Researcher: The surface this antibody Fv covers is a helix, a neighboring strand and nearby loops of a copper chaperone from Gammaproteobacteria.

The target sequence is MLFTTTHPITRTMAADIVDAVHQYDPEAIVRAEFAGQNVLIDGDITVAQARAALVQAQCGPVELKDAGVPLHIQGGNTCCGQCS

The starting design is VH: EVQLQESGPSLVKPSQTLSLTCSVTGDSITSNFWSWIRKFPGNKLEYMGYIFQLDITEYHPSLKSRISITRDTSKNQHYLQLSSVTTEDTATYYCANGGLRYWGEGTLVTVSA VL: DIVLTQSPATLSVTPGDSVSLSCRASQSVSNFLHWYQQKSHESPRLLIKYASQLLSGIPSRFSGSGSGTDFTLSINSVETEDFGMYFCQQDTSDTTTFGGGTKLEIK

The two are predicted to dock like this:
Amino acid sequence: MLFTTTHPITRTMAADIVDAVHQYDPEAIVRAEFAGQNVLIDGDITVAQARAALVQAQCGPVELKDAGVPLHIQGGNTCCGQCS
Amino acid sequence: EVQLQESGPSLVKPSQTLSLTCSVTGDSITSNFWSWIRKFPGNKLEYMGYIFQLDITEYHPSLKSRISITRDTSKNQHYLQLSSVTTEDTATYYCANGGLRYWGEGTLVTVSA
Amino acid sequence: DIVLTQSPATLSVTPGDSVSLSCRASQSVSNFLHWYQQKSHESPRLLIKYASQLLSGIPSRFSGSGSGTDFTLSINSVETEDFGMYFCQQDTSDTTTFGGGTKLEIK
Repeated sequence: MLFTTTHPITRTMAADIVDAVHQYDPEAIVRAEFAGQNVLIDGDITVAQARAALVQAQCGPVELKDAGVPLHIQGGNTCCGQCS
Repeated sequence: EVQLQESGPSLVKPSQTLSLTCSVTGDSITSNFWSWIRKFPGNKLEYMGYIFQLDITEYHPSLKSRISITRDTSKNQHYLQLSSVTTEDTATYYCANGGLRYWGEGTLVTVSA
Repeated sequence: DIVLTQSPATLSVTPGDSVSLSCRASQSVSNFLHWYQQKSHESPRLLIKYASQLLSGIPSRFSGSGSGTDFTLSINSVETEDFGMYFCQQDTSDTTTFGGGTKLEIK
């Protein structure tokens, strides 16, 4: 999952993000782009849980840029009504 | 509860390499990032650098040519090496977690001929 | 580097007094400023993060305020265990630096 923050990520924010994400999956990989606004989260954690972790870490408003590809869902489905 | 403790020699000669160990209990060192800080005589604190997941490191620019932070996950320890020390490197050295909430007790290292 | 200037360097007070410690940044750090206490023979203790957020377990007589370049740590009714050094620390995206400290001592 890739999120963007409204504020550049600091070391204190990154530590808070790691702690919050690891409450859902202690083995999750968290990559915070210091001086940047990108947070990559890879683990056994839903988009809703990852967003809650980022809110708990006080990242401010965040935007989901890439949820990943749900392989068994997207392989057989079309997108919205215009994509049928 | 996370606990950190520094260990290593208290006296180092100029031009030698200072080597310190941080032992961590109450958390896995693979789960977060870990920092080294030093306090000079006169109460001046300097953030030296950190080690993160996948052995990613970042160092204070003034130390980059002579600092190394490493870890051994099987021992739950991380390490500081500072090469080519001078008397200006005399300080109390602390290890801490990435958010600087949990600190070790500190160890005074004196650099003296 | 962002320079943090703490004032006064030493503050002598009697228990029960209320005090304010100043930290000024050479350029804006937004609210990315944190406060530490260090008593004699102890390691630093994080009191406040993000200028005003009191950590769990820290007495409510401690509070923080400010943003940008001017920050204040306030202690309402100083107790004997509060004497020691106080440091501010900024960690904006590129750097981490500490102020020079304020010594809070008994009058």

How should I read the mutations?

Modeller: All structures and binding effects here are predicted, and none is measured. Numbering is sequential along each chain, and each variant is built on and compared with the best design so far.

Researcher: What does light-chain tyrosine 50 to asparagine do, in CDR-L2?

Modeller: It is predicted to weaken binding greatly. Tyr50 lies against target Thr12 and Met13 and hydrogen-bonds to Asp16 and the Met13 backbone. The variant cannot be placed reliably, but asparagine probably lacks the reach and surface to replace that ring.

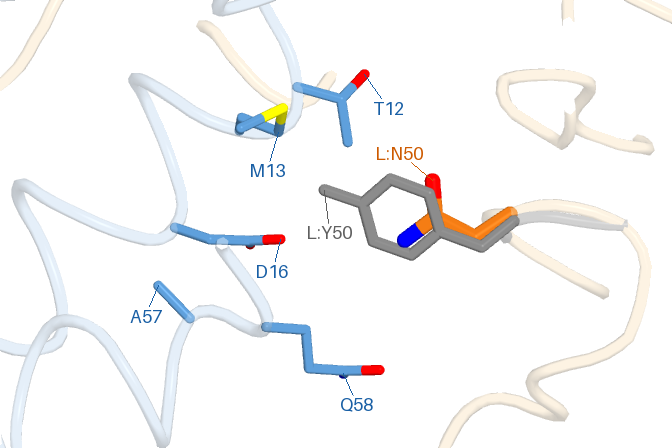
Light-chain tyrosine 50 to asparagine, overlaid on the earlier pose near target Thr12, Met13 and Asp16, with the old side chain gray, the new orange and target residues blue. Each close-up shows one of several predicted models, with close polar atoms joined by dashes; the description keeps to bonds found in a majority of the models.

Researcher: And light-chain tyrosine 50 to phenylalanine, with serine 93 to glycine and aspartate 94 to glycine in CDR-L3?

Modeller: Computed binding goes down, and the pose is uncertain. Phenylalanine keeps the ring but lacks the hydrogen-bonding hydroxyl, while the glycines remove side chains near target Ala35 and may loosen the loop. Either could contribute.

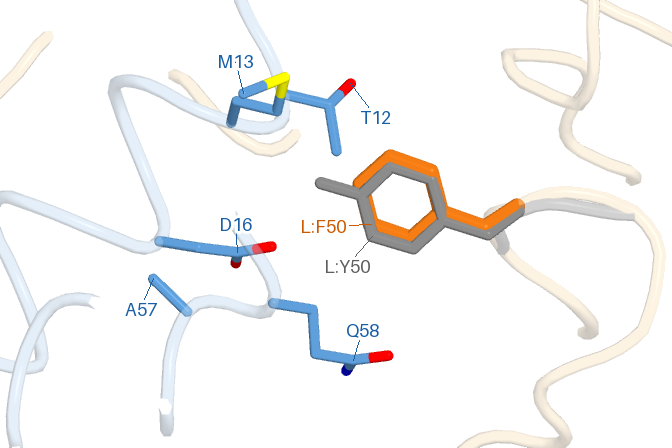
Light-chain tyrosine 50 to phenylalanine, overlaid on the earlier pose near target Thr12, Met13 and Asp16.

Researcher: What about heavy-chain isoleucine 56 to valine, in CDR-H2?

Modeller: It is predicted to be neutral. Neither side chain consistently reaches the target, which may explain the indifference despite small shifts in neighboring contacts. The starting design stays.

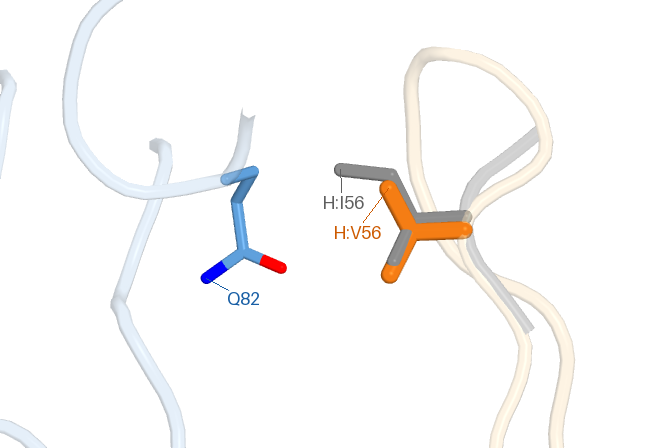
Heavy-chain isoleucine 56 to valine near target Gln82, with the old binder overlaid on the new pose.

Researcher: How does heavy-chain serine 31 to leucine fare, in CDR-H1?

Modeller: This mutation is expected to help, and it is carried forward. Ser31 makes a backbone hydrogen bond to target His22, whereas Leu31 rests against Glu27 in a target loop. The added nonpolar contact apparently outweighs losing that bond and one from heavy-chain Gln53 to the target's Ala28 backbone.

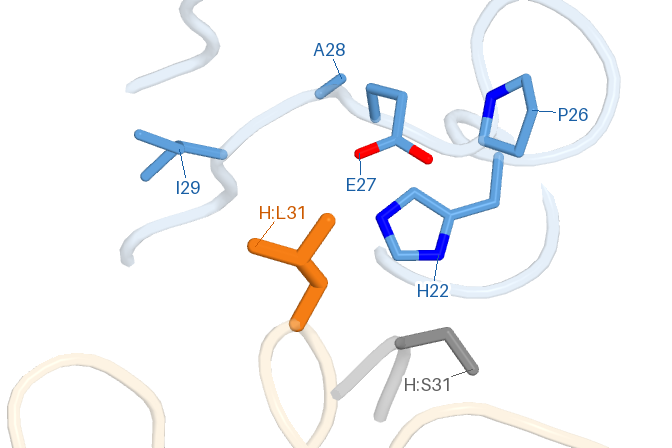
Heavy-chain serine 31 to leucine near target His22, Pro26 and Glu27.

Researcher: Take heavy-chain phenylalanine 33 to valine and leucine 54 to histidine, with light-chain aspartate 94 to tyrosine.

Modeller: The combination is computed to be unfavorable. Phe33, in CDR-H1, spans target Arg11, Ala14, Ala15 and Phe34, while valine reaches only Phe34. His54 gains a hydrogen bond to target Arg31 and Tyr94 leans on target Ala35. Losing the ring is a plausible cause, though it is not isolated.

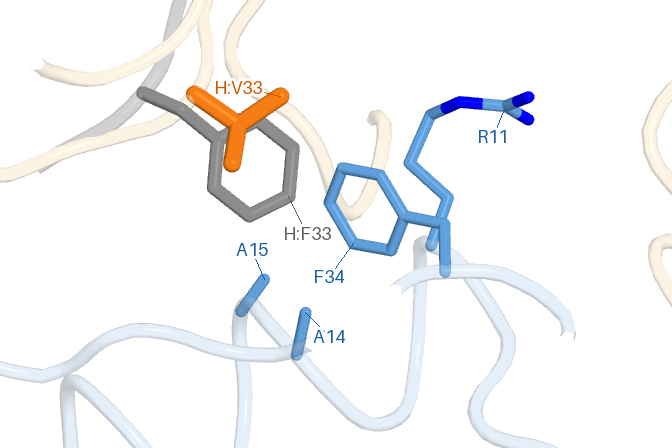
Heavy-chain phenylalanine 33 to valine near target Arg11, Ala14, Ala15 and Phe34.

Researcher: What happens with heavy-chain glutamine 53 to glycine and glycine 98 to aspartate, plus light-chain serine 93 to aspartate?

Modeller: Computed binding drops sharply, and no dependable pose emerges. Glycine cannot replace the side chain of Gln53, which hydrogen-bonds to the backbone of target Val30. Gly98, in CDR-H3, sits near target Arg11 and Ala15, where aspartate might not fit. Ser93 has no regular partner. The blame cannot be assigned.

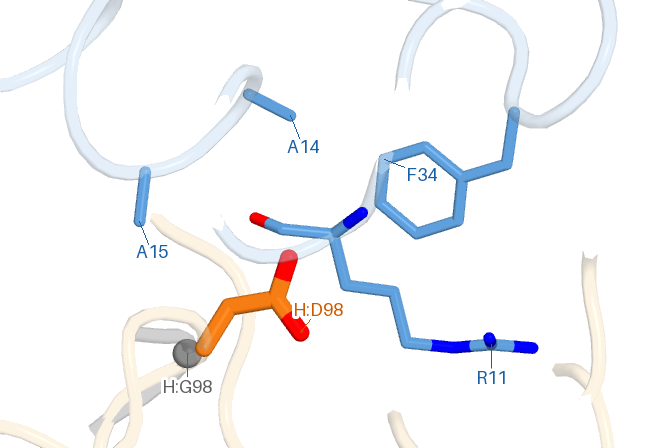
Heavy-chain glycine 98 to aspartate, overlaid on the earlier pose near target Arg11, Ala14 and Ala15.

Researcher: And light-chain tyrosine 50 to leucine, aspartate 94 to asparagine and threonine 96 to leucine?

Modeller: Together they are predicted to be strongly deleterious. The pose is unreliable, but leucine side chains cannot make the hydrogen bonds from Tyr50 to target Asp16 or from Thr96 to target Arg11. Asp94 only grazes the target, so the leucines are the likelier culprits.

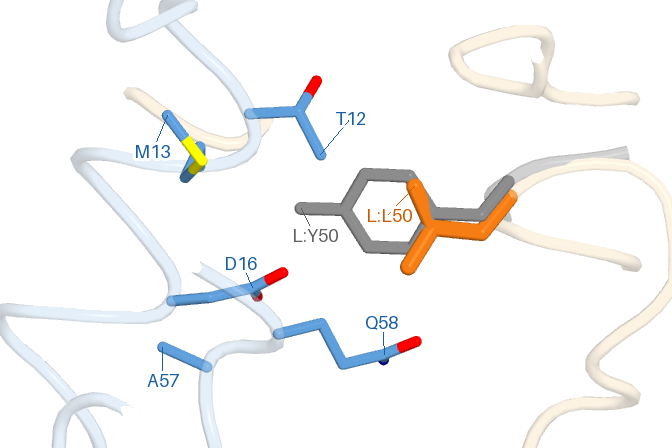
Light-chain tyrosine 50 to leucine, overlaid on the earlier pose near target Thr12, Met13 and Asp16.

Researcher: What does heavy-chain phenylalanine 52 to tryptophan do, in CDR-H2?

Modeller: It is predicted to strengthen binding and joins Leu31 in the best design so far. Phe52 only brushes target Val18, Val30 and Ala32. Tryptophan lies against Ala14, Arg31, Ala32 and Phe34 and hydrogen-bonds to the Val30 backbone. Its larger ring seems to fill the space between helix and strand.

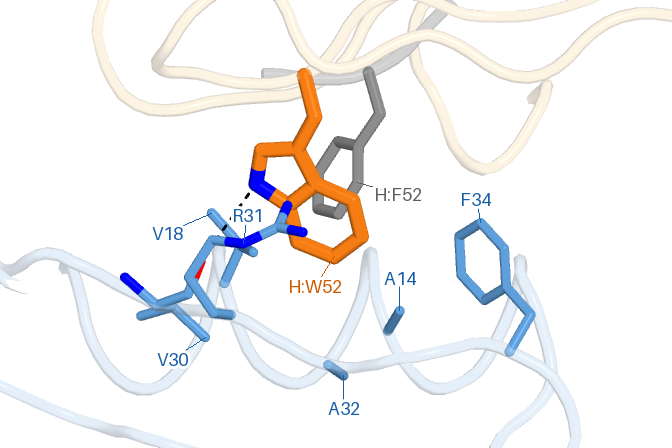
Heavy-chain phenylalanine 52 to tryptophan near target Ala14, Val30, Arg31, Ala32 and Phe34.

Researcher: How about light-chain aspartate 94 to serine alone?

Modeller: Computed binding is essentially unchanged, so Asp94 stays. It skims target Ala35 and serine has no lasting contact, suggesting there is little to lose here.

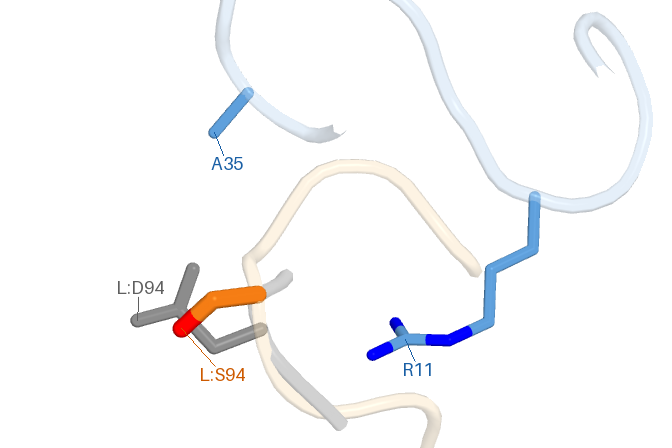
Light-chain aspartate 94 to serine near target Arg11 and Ala35.

Researcher: And heavy-chain threonine 30 to lysine, in CDR-H1?

Modeller: That is predicted to be neutral and is not kept. Neither residue engages the target, so the new charge presumably finds no partner.

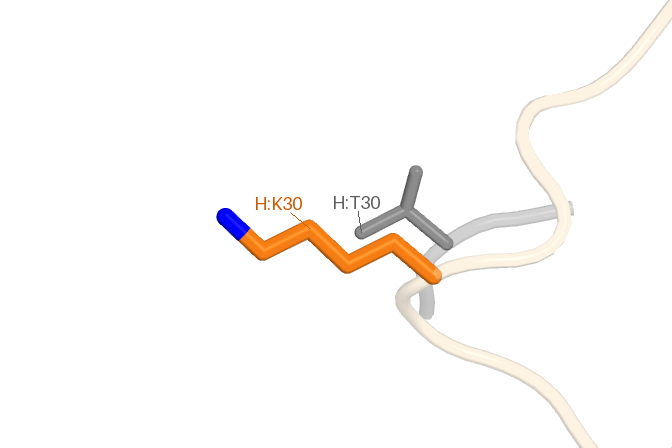
Heavy-chain threonine 30 to lysine, with no target residue close enough to draw.

Researcher: Consider heavy-chain leucine 54 to aspartate and glycine 99 to lysine, with light-chain phenylalanine 32 to serine.

Modeller: This variant is expected to hurt. Lys99, in CDR-H3, gains salt bridges to target Asp16 and Asp19, but light-chain Tyr50 loses its hydrogen bond to Asp16. Ser32, in CDR-L1, gives up the ring's contact with target Thr10 and Met13. Asp54 leaves target Thr78 and hardly reaches Arg31. The new charge pairs apparently do not cover the losses.

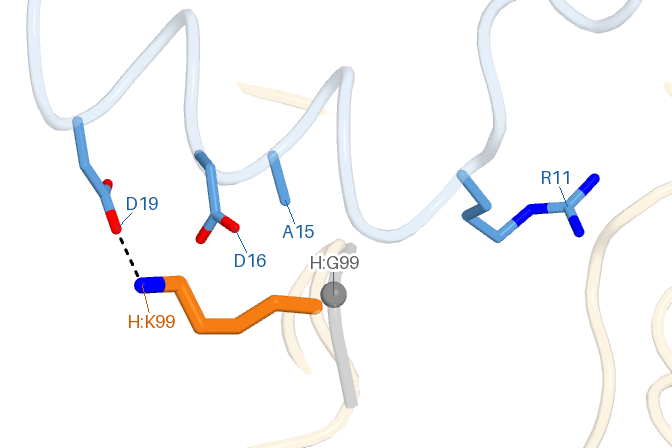
Heavy-chain glycine 99 to lysine near target Ala15, Asp16 and Asp19.

Researcher: What of heavy-chain leucine 31 to aspartate and asparagine 32 to leucine, with light-chain threonine 95 to isoleucine?

Modeller: These are computed to be highly unfavorable, with no trustworthy pose. Asp31 would put a negative charge where leucine meets target Glu27, and Leu32 a nonpolar group near target Asp19. Thr95 only skirts target Arg11. Charge repulsion is plausible but unproven.

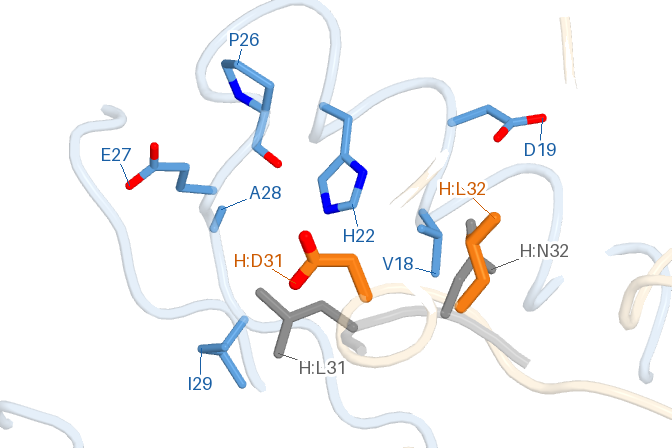
Heavy-chain leucine 31 to aspartate and asparagine 32 to leucine near target Asp19, His22 and Glu27.

Researcher: Take heavy-chain phenylalanine 33 to methionine and isoleucine 56 to methionine, with light-chain phenylalanine 32 to tyrosine.

Modeller: They are predicted to weaken binding. Met33 keeps target Arg11 and Phe34 but loses Ala14 and Ala15. Met56 lets go of target Arg31, which Ile56 touches in this design, and heavy-chain Trp52 loses its hold on target Ala14, Val30 and Arg31. Tyr32 preserves the old contacts, so the heavy-chain mutations look more responsible.

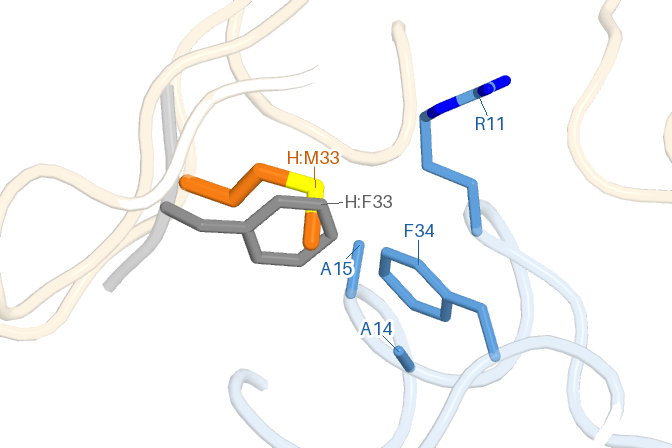
Heavy-chain phenylalanine 33 to methionine near target Arg11, Ala14, Ala15 and Phe34.

Researcher: And heavy-chain leucine 54 to aspartate and isoleucine 56 to valine, with light-chain phenylalanine 32 to glutamine?

Modeller: Computed binding goes up, and all three are carried forward. Asp54 trades target Thr78 for a salt bridge with Arg31, which Val56 still touches. Gln32 gives up target Met13 but hydrogen-bonds to Thr10, while light-chain Tyr50 settles against Met13. No mutation earns the credit alone: Asp54 also appears in an unfavorable variant, and Val56 by itself is predicted to be neutral in the starting design.

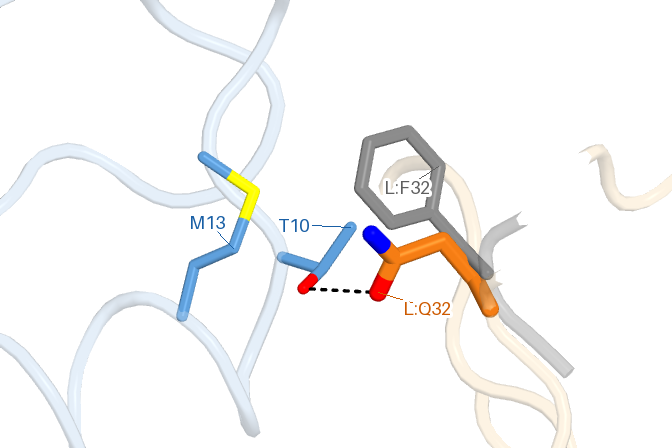
Light-chain phenylalanine 32 to glutamine near target Thr10 and Met13.

Researcher: What does light-chain glutamine 32 to asparagine do?

Modeller: It is predicted to make little difference, so Gln32 stays. The shorter amide loses the hydrogen bond to target Thr10, and light-chain Tyr50 loses some contact with target Met13 and its bond to Asp16. The contacts do not explain this tolerance, which cautions against crediting any single bond.

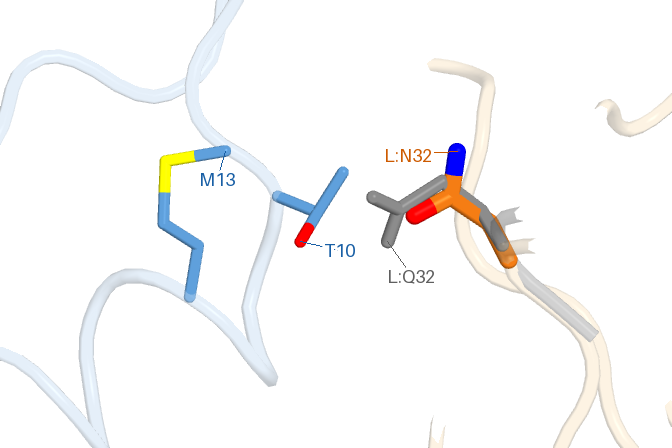
Light-chain glutamine 32 to asparagine near target Thr10 and Met13.

Researcher: How about heavy-chain asparagine 32 to lysine, with light-chain glutamine 89 to threonine and aspartate 94 to serine?

Modeller: The set is predicted to be beneficial and becomes the best design so far. Asn32 only grazes target Val18, whereas Lys32 lies along Val18 and His22 and forms a salt bridge with Asp19. Thr89, in CDR-L3, gives up a hydrogen bond to target Arg11, Ser94 has no partner, and heavy-chain Trp52 loses its bond to target Val30. Lysine is the likeliest source of the gain, though it is not tested alone.

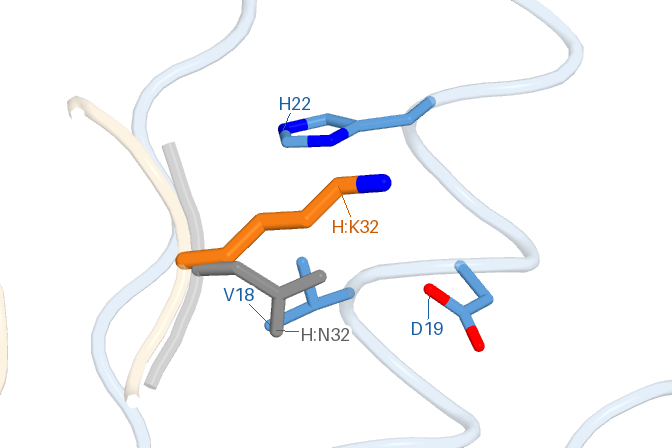
Heavy-chain asparagine 32 to lysine near target Val18, Asp19 and His22.

Researcher: And light-chain serine 93 to glycine alone?

Modeller: Computed binding holds about level, and Ser93 stays. Neither residue has a regular target contact, and light-chain Tyr50 loses its bond to the target's Met13 backbone at no evident cost.

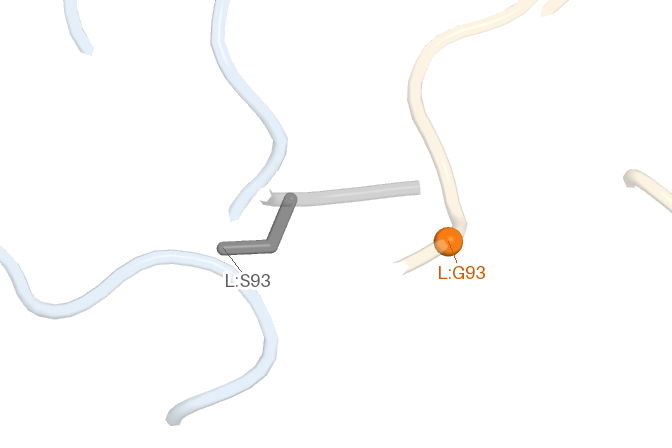
Light-chain serine 93 to glycine, with the old binder overlaid on the new pose and no target residue close enough to draw.

Researcher: Which design is best overall?

Modeller: The one with heavy-chain Leu31, Lys32, Trp52, Asp54 and Val56 and light-chain Gln32, Thr89 and Ser94. It is predicted to bind far better than the start, with a confidently modelled interface.

Its sequence is VH: EVQLQESGPSLVKPSQTLSLTCSVTGDSITLKFWSWIRKFPGNKLEYMGYIWQDDVTEYHPSLKSRISITRDTSKNQHYLQLSSVTTEDTATYYCANGGLRYWGEGTLVTVSA VL: DIVLTQSPATLSVTPGDSVSLSCRASQSVSNQLHWYQQKSHESPRLLIKYASQLLSGIPSRFSGSGSGTDFTLSINSVETEDFGMYFCTQDTSSTTTFGGGTKLEIK

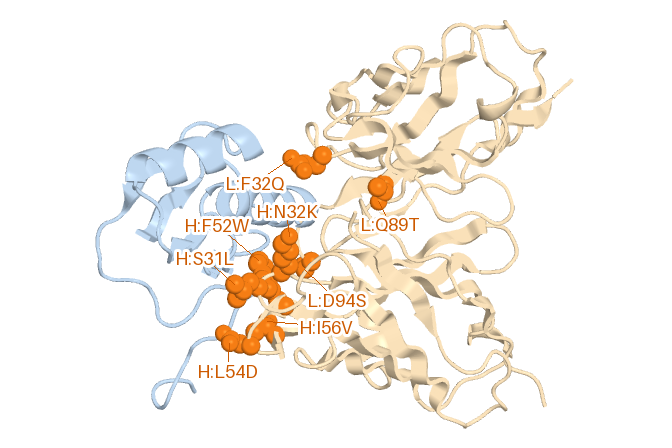
The final complex, with the target pale blue, the binder pale orange and side chains that differ from the start as orange spheres.

Researcher: What does this target want from a binder?

Modeller: The predictions favor aromatic rings at heavy-chain 33, over target Arg11 and the helix alanines, and heavy-chain 52, where tryptophan meets target Ala32 and Phe34. They favor leucine at heavy-chain 31 against target Glu27, and tyrosine at light-chain 50 over target Thr12, Met13 and Asp16.

The best model also pairs opposite charges: heavy-chain Lys32 with target Asp19, heavy-chain Asp54 with target Arg31, light-chain Lys49 with target Asp16, and light-chain Asp91 with target Arg11. Light-chain His34 hydrogen-bonds to target Thr12, light-chain Thr96 to target Arg11, and heavy-chain Gln53 to the target's Val30 backbone.

The predictions argue against replacing light-chain Tyr50 and, less directly because the mutations come in groups, against removing the ring at heavy-chain 33, putting an acid beside target Glu27 or enlarging the CDR-H3 glycines. The single mutations at heavy-chain 30 and 56 and light-chain 93 and 94, on the margins of the interface, offer no computed gain.